The target was tRNA-specific adenosine deaminase from the Terrabacteria group.

Target sequence: MPGKRENVISWDEFFMRAAVAASLRSKDPNTQVGACIADTNNRILSVGYNGTPSALNDDDFPWGTADDPLHDKHNYVIHAEANAILNYRGSLKDMAGATVYVTLFPCHECAKTLVQAGIGEVVYLDDKYCGTEDNLISKNILDRCGITYRQVQLGD

Starting binder, a 65-residue miniprotein with two helices: VDPGFDPEAMSGRMVKRYKKMYKNLVKAYKRLYKEAKAAGEKEDEASYKYRYEKFKERLELLKLR

Folding the sequences together gives this model.
């Protein structure tokens, strides 16, 4: 008698691949980030990717970096984690203890947002900016506020 | 020892909030661990055991506050 399929991906892999899929919608030419928020019943609450505010016309948006802060994309782009939280149309109480799967380790601003949303765990794919001042501040926020974080890898 | 986790740096309100969150997470991941183990799902079993034990350790540290 045949048993169940043995090659079923893990839940960590499933949710991280959902975050990667979300990143494919990002219009950012340099950095495409995706996020997937899952509850403890293995249900996706929301997904998000980095992009401009929805009301901003991105055809004229300066996607480059610049010394002039009015033309620097970093001052306009909303991060994937923040968008994933904001895209969720249910009660924010559902976020309590949830896990955020994100393709790039959160910046310090997003770390603050994750604390306020009640997130319990961050799972990340890439820690590209490891050791930078922002990265150290982000990790300090998560540590002091009791949010765990761990890296996963996707096999190919 | 978890070097990044410091309950003494948390406010009393944060300690109370996180005790509740970790109690719920311990319960959830203990259940998920047992279910994955019974189903023979080895990668999920290992992940849930690790998360169960991590949250349990953090809960016990918060109880000392």
């Amino acid at each position: 008698m045949p048993g169940k399929r043995e090659n079923v991906i893990s839940w960590d892999e499933f949710f991280m691949r959902a975050a990667v899929a979300a990143s494919l919608r990002s219009k950012d030419p340099n950095t495409q980030v995706g996020a997937c928020i899952a509850d403890t019943n293995n249900r996706i609450l929301s997904v998000g990717y980095n992009g401009t505010p929805s009301a901003l016309n991105d055809d004229d948006f300066p996607w480059g970096t610049a010394d002039d802060p009015l033309h620097d994309k970093h001052n306009y782009v909303i991060h994937a984690e923040a968008n994933a939280i904001l895209n969720y149309r249910g009660s924010l109480k559902d976020m309590a203890g949830a896990t955020v799967y994100v393709t790039l380790f959160p910046c310090h601003e997003c770390a603050k947002t994750l604390v306020q949303a009640g997130i319990g765990e961050v799972v990340y794919l890439d820690d590209k900016y490891c050791g930078t001042e922002d990265n150290l501040i982000s990790k300090n926020i998560l540590d002091r506020c009791g949010i765990t974080y761990r890296q996963v890898q996707l096999g190919d | 020892v978890d070097p990044g986790f410091d309950p003494e740096a948390m406010s009393g309100r944060m300690v109370k909030r996180y005790k509740k969150m970790y109690k719920n997470l311990v319960k959830a991941y203990k259940r998920l661990y047992k279910e994955a183990k019974a189903a023979g799902e080895k990668e999920d079993e290992a992940s849930y055991k690790y998360r169960y034990e991590k949250f349990k350790e953090r809960l016990e540290l918060l109880k000392l506050r």

The site combined the target's loops around Lys4, Thr40, Gly97 and Gly146 with helical residues such as Trp11 and Cys145 and strand residues such as Glu121 and Thr148. All structures and binding effects described here were computed, and none was measured. Each mutant was built on the best design so far, called the template, and compared with it. Substitutions always refer to the binder.

## Substitution K54Q

Lys54, in the binder's second helix, rested against the target's Thr148. K54Q yielded a much looser predicted binder. The mutant could not be placed on the target with confidence, so its contacts offered no explanation, although lysine's length or charge may have mattered.

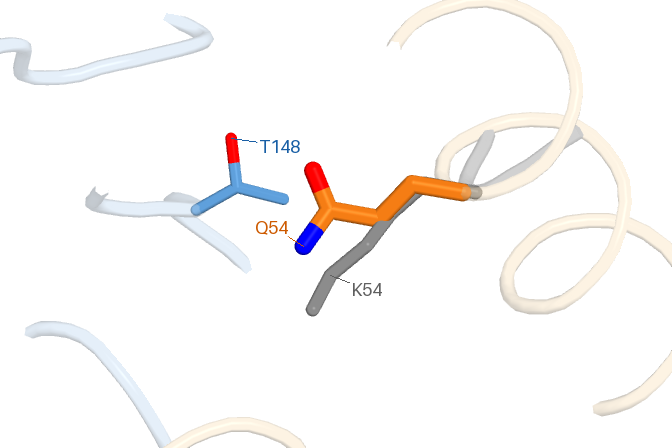
K54Q overlaid on the template's pose near Thr148, with the old side chain in gray, the new one in orange and target residues in blue. These views use one predicted model apiece and draw its polar contacts as dashes; the discussion ignores those that don't recur across predictions.

## Substitutions E41K and Y50L

Glu41, in the loop between the binder's helices, formed a salt bridge with the target's Lys4, while Tyr50 in the second helix grazed the target's Arg150. The E41K/Y50L mutant was predicted to fall far short of the template, and no reliable complex emerged. A lysine facing Lys4 could have been repelled, but the loss of the aromatic ring might equally have been responsible.

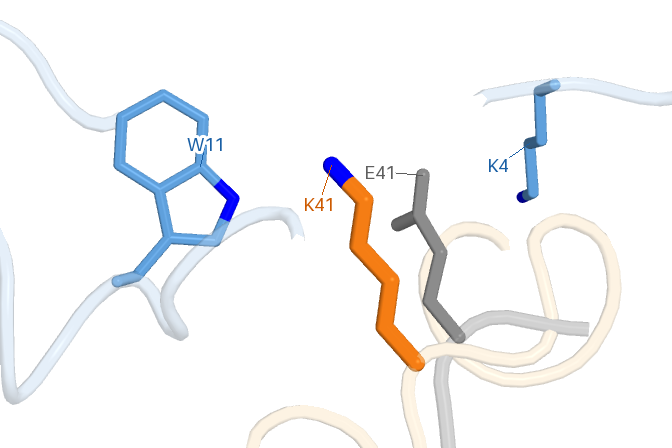
E41K with the target's Lys4 and Trp11.

## Substitutions E43A and E45A

In the binder's second helix, Glu43 lay against the target's Ser10 and hydrogen-bonded to it, whereas Glu45 had no lasting partner on the target. With E43A and E45A applied, binding was presumably enhanced, and this mutant became the template. Ala43 only brushed Ser10 and Ala45 stayed clear, so the contacts did not explain the gain. Alanine's preference for helices, or reduced negative charge near the target's Asp12, may have helped.

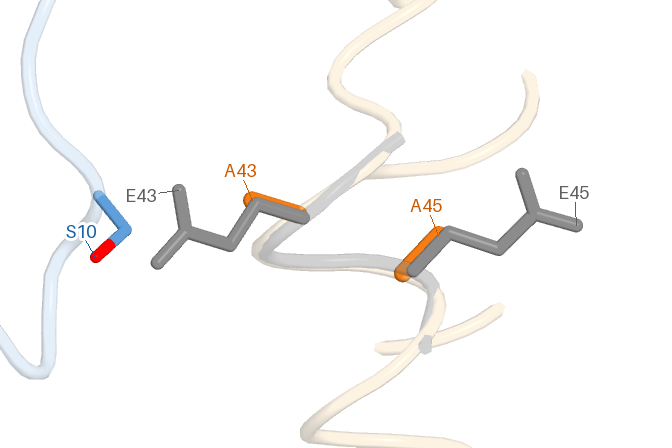
E43A and E45A with the target's Ser10.

## Substitutions Y18V and Y29R

Both tyrosines lay in the binder's first helix. Tyr18 leaned on the target's Cys145 and hydrogen-bonded to its backbone, while Tyr29 touched the target's Thr40 and hydrogen-bonded to Glu121. Predicted binding improved with Y18V and Y29R, and both were carried forward.

Val18 sat against the target's Gly146. Arg29 formed a salt bridge with Glu121 and hydrogen bonds to Thr99 and the Thr40 backbone. The binder's Met10 and Arg17 also reached the target's Arg144 and Val115, respectively, although its Ala28 and Arg31 lost contacts with Thr40. This mutant alone could not show which substitution helped.

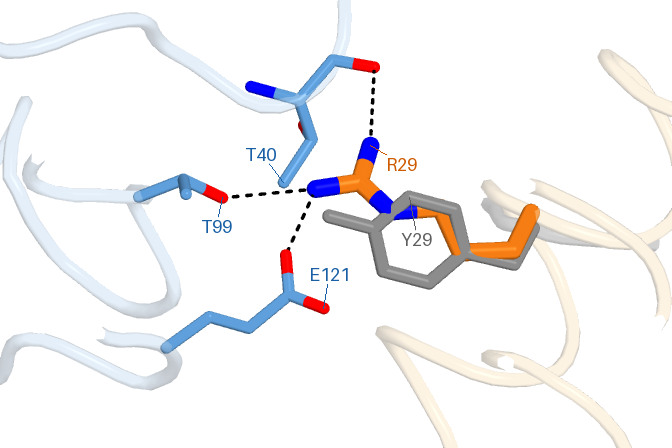
Y29R with the target's Thr40, Thr99 and Glu121.

## Substitutions A9W and V18Q

Ala9, in the loop before the binder's first helix, touched the target's Arg144 and bonded to it through its own backbone; Val18 lay on the target's Gly146. When A9W and V18Q were modeled, the complex was greatly destabilized. Trp9 still touched Arg144 but lost the hydrogen bond, Gln18 hardly reached the target, and the binder's Met10, Met14 and Arg17 lost contacts. Bulk at position 9, polarity at position 18, or both may have displaced this end of the helix.

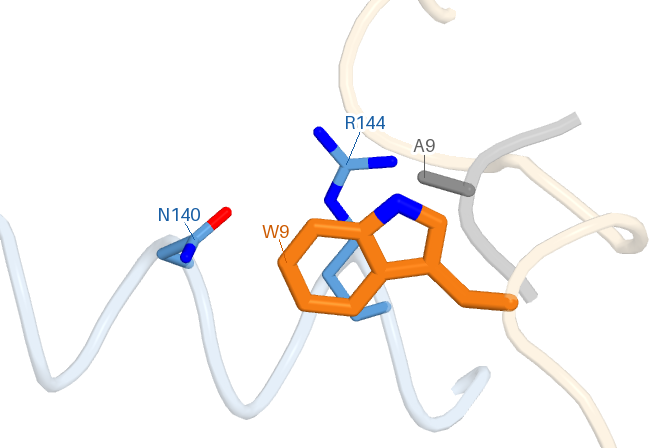
A9W with the target's Asn140 and Arg144.

## Substitution D44G

Asp44, in the binder's second helix, nestled against the target's Ser10 and Trp11 and hydrogen-bonded to the Trp11 backbone. D44G gave a far weaker predicted binder, with no dependable placement on the target. Glycine offered no side chain for these contacts and probably loosened the helix as well.

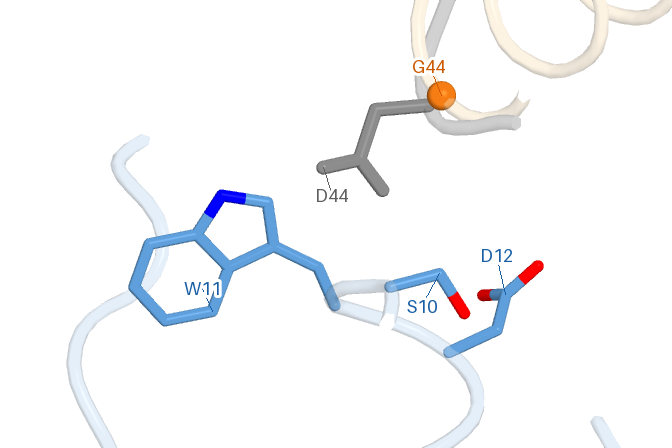
D44G overlaid on the template's pose beside the target's Ser10, Trp11 and Asp12.

## Substitutions A39D and D44N

Ala39, at the end of the binder's first helix, bonded through its backbone to the target's Lys4, and Asp44 held the target's Ser10 and Trp11. The A39D/D44N mutant was predicted to perform like the template and was not adopted. Both new residues preserved the old contacts. Taken with the glycine result, this suggested that shape and hydrogen bonding mattered more than charge at position 44.

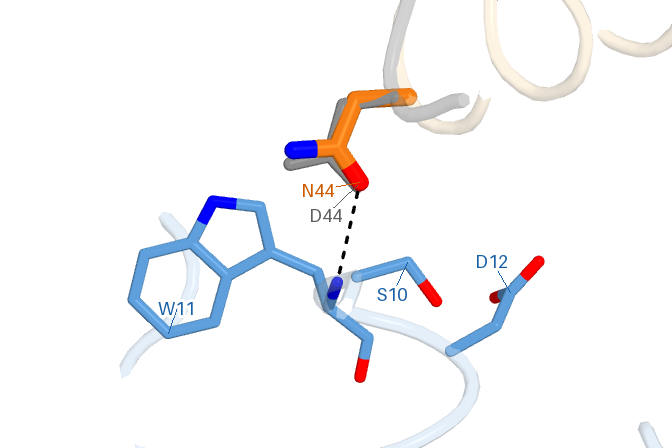
D44N with the target's Ser10, Trp11 and Asp12.

## Substitutions L25N and A39W

Leu25, in the binder's first helix, covered the target's Gly97, and Ala39 made its backbone bond to Lys4. With L25N and A39W, binding was presumably maintained, and the template was kept. Asn25 hydrogen-bonded to the Gly97 backbone, perhaps compensating for the lost nonpolar contact. Trp39 retained the bond to Lys4 and also leaned against it, without evident net benefit.

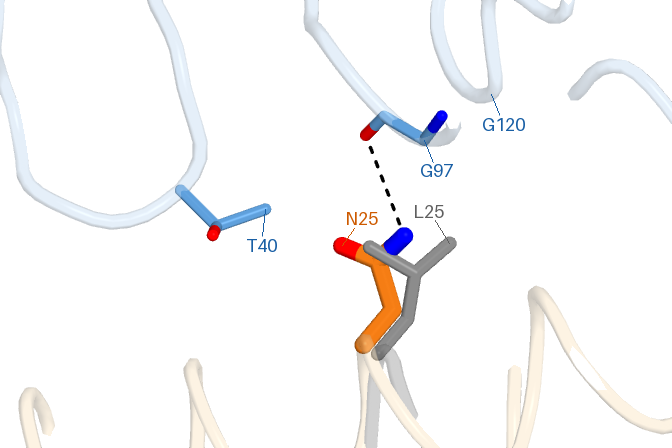
L25N with the target's Thr40, Gly97 and Gly120.

## Substitution V18L

The template's Val18 rested on the target's Gly146. Predicted binding was essentially unchanged by V18L, so valine stayed. Leu18 occupied the same spot, and the binder's Phe5 and Arg58 gained contacts with Gly146 while its Met10 and Tyr22 each lost some packing. Either aliphatic side chain apparently suited this stretch of target backbone.

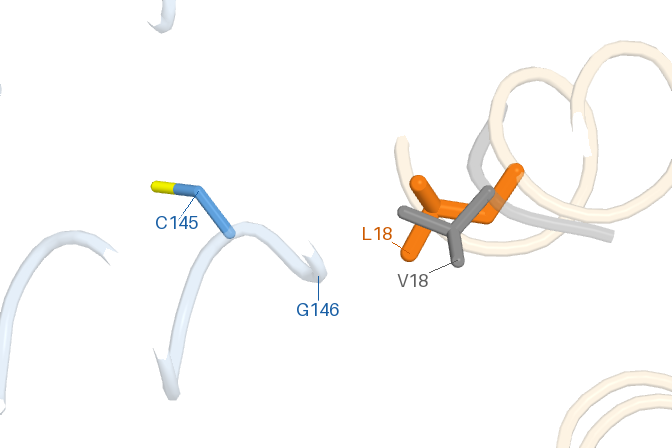
V18L with the target's Cys145 and Gly146.

## Substitution Y22T

Tyr22, in the binder's first helix, lay against the target's Gly146 and hydrogen-bonded to its backbone. Modeling Y22T strongly destabilized the complex. Thr22 made no persistent contact, and the binder's Met21 and Arg29 lost their hold on the target's Gly97 and Thr40, respectively. Threonine also has a hydroxyl group, but was probably too short to deliver it or to replace the ring.

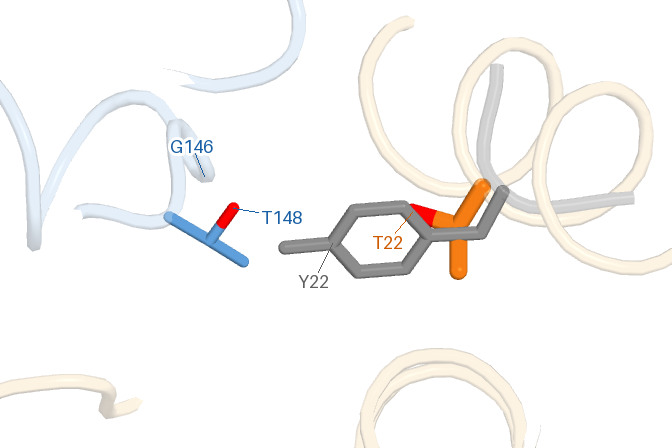
Y22T with the target's Gly146 and Thr148.

## Substitutions M14F and A39Q

Met14, in the binder's first helix, touched the target's Cys145, while the Ala39 backbone bonded to Lys4. M14F and A39Q together yielded a looser predicted binder. Both contacts survived, but the binder's Met10 and Val18 came away from the target's Arg144 and Gly146. Since position 39 had accepted very different residues, the rigid phenylalanine ring was the likelier cause, though it was not tested alone.

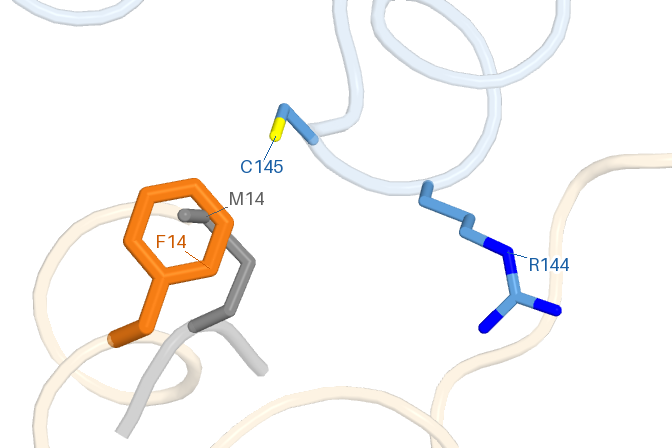
M14F with the target's Arg144 and Cys145.

## Substitution E41A

The binder's Glu41 was paired by charge with the target's Lys4. The E41A mutant was expected to bind about as well as the template, which was retained. Ala41 had no stable contact with the target, implying that the salt bridge contributed little. Its loss alone was therefore unlikely to explain the E41K/Y50L result.

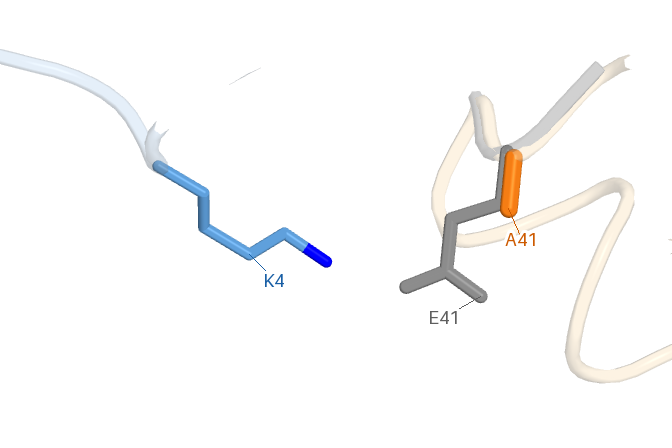
E41A with the target's Lys4.

## Substitutions L32F and G40V

Leu32, in the binder's first helix, skimmed the target's Thr40 and Asn42, and Gly40 in the connecting loop lightly touched the target's Lys4. With L32F and G40V, binding was presumably much reduced, and the mutant found no convincing position on the target. Phenylalanine may have crowded the interface, or valine may have strained a turn that needed glycine's flexibility.

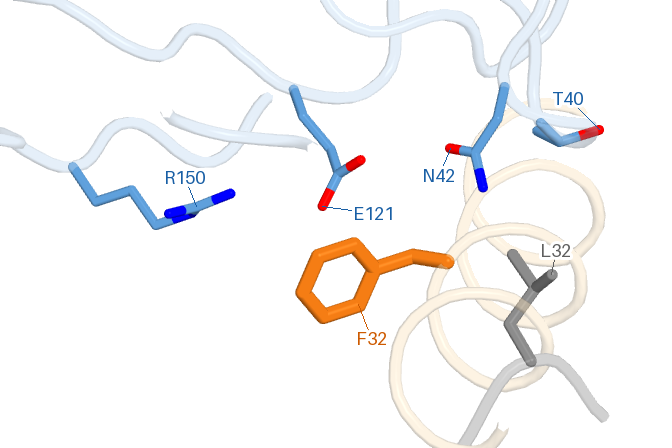
L32F overlaid on the template's pose near the target's Thr40, Asn42, Glu121 and Arg150.

## Substitutions M21T and R31Y

In the binder's first helix, Met21 spanned the target's Gly97 and Gly120, and Arg31 hydrogen-bonded to the target's Asn41. Predicted binding was impaired in the M21T/R31Y mutant. Thr21 scarcely reached Gly97, and Tyr31 no longer engaged the target. Both positions seemed to benefit from long, flexible side chains, but their contributions could not be separated.

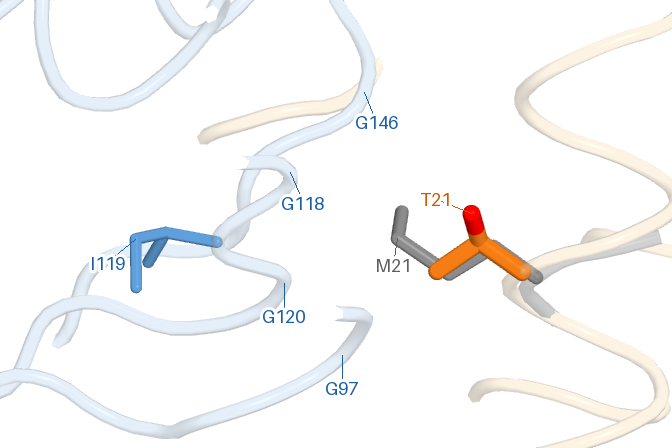
M21T with the target's Gly97, Gly120 and neighboring loop residues.

## Substitution R29Y

The binder's Arg29 contacted the target's Thr40 and Thr99 and formed a salt bridge with Glu121. When R29Y was modeled, the complex was stabilized, and this mutant became the template. The restored tyrosine hydrogen-bonded to Thr99 and Glu121 and lay against the latter, while the binder's Ala28 and Arg31 regained their contacts with Thr40. A ring with a polar tip apparently fitted better than a positive charge. The reversion also isolated Y18V as the source of the earlier gain, perhaps because a smaller residue let the helix settle closer.

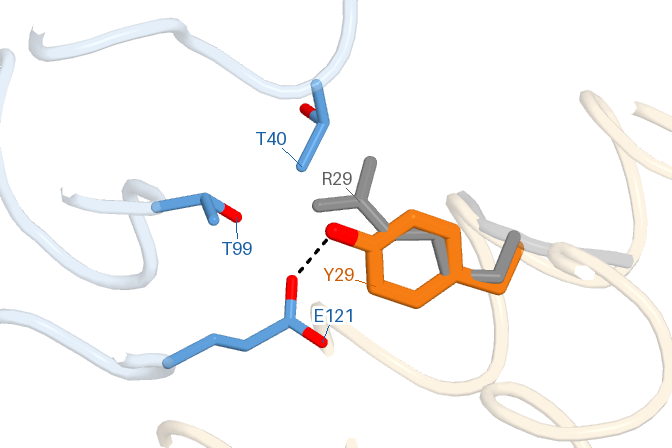
R29Y with the target's Thr40, Thr99 and Glu121.

## Substitution A43S

The binder's Ala43 made only glancing contact with the target's Ser10. A43S yielded a predicted binder equivalent to the template and was not carried forward. Ser43 remained just as marginal, suggesting that either small residue sufficed.

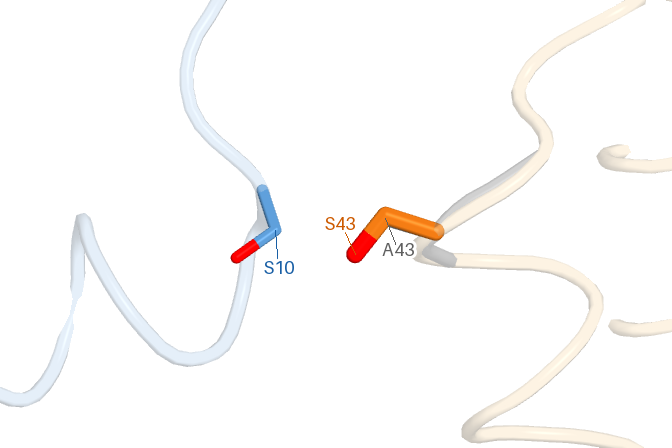
A43S with the target's Ser10.

## The resulting design and the target's preferences

The best design carried Y18V, E43A and E45A. It was predicted to bind far better than the starting binder, with a confidently modeled interface.

Final sequence: VDPGFDPEAMSGRMVKRVKKMYKNLVKAYKRLYKEAKAAGEKADAASYKYRYEKFKERLELLKLR

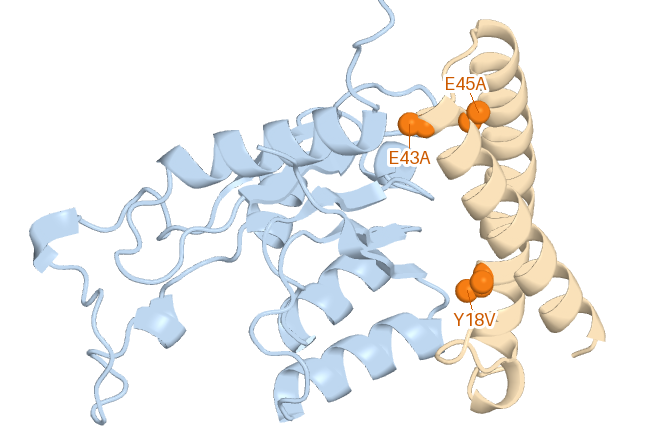
The final complex, with the target in pale blue, the binder in pale orange and side chains that differ from the start as orange spheres.

Along the binder's first helix, the predictions favored valine or leucine at position 18 and tyrosine at 22 against the target's Gly146, with another tyrosine at 29 bridging the target's Thr99 and Glu121. Paired substitutions gave weaker support for keeping Ala9, Met14, Met21 and Arg31.

Along the second helix, they favored aspartate or asparagine at 44 against the target's Ser10 and Trp11, and lysine at 54 against Thr148. A small residue at 43 and alanine at 45 were jointly preferred to the two glutamates. The binder's Ser47, Tyr48, Arg51, Phe55 and Arg58 also lined the interface but were never varied. Positions 25 and 39 appeared tolerant, and the salt bridge from position 41 seemed dispensable.

The predictions argued most clearly against threonine at 22, glycine at 44 and glutamine at 54. They also strongly disfavored the pairs E41K/Y50L, A9W/V18Q and L32F/G40V and, less severely, M14F/A39Q and M21T/R31Y.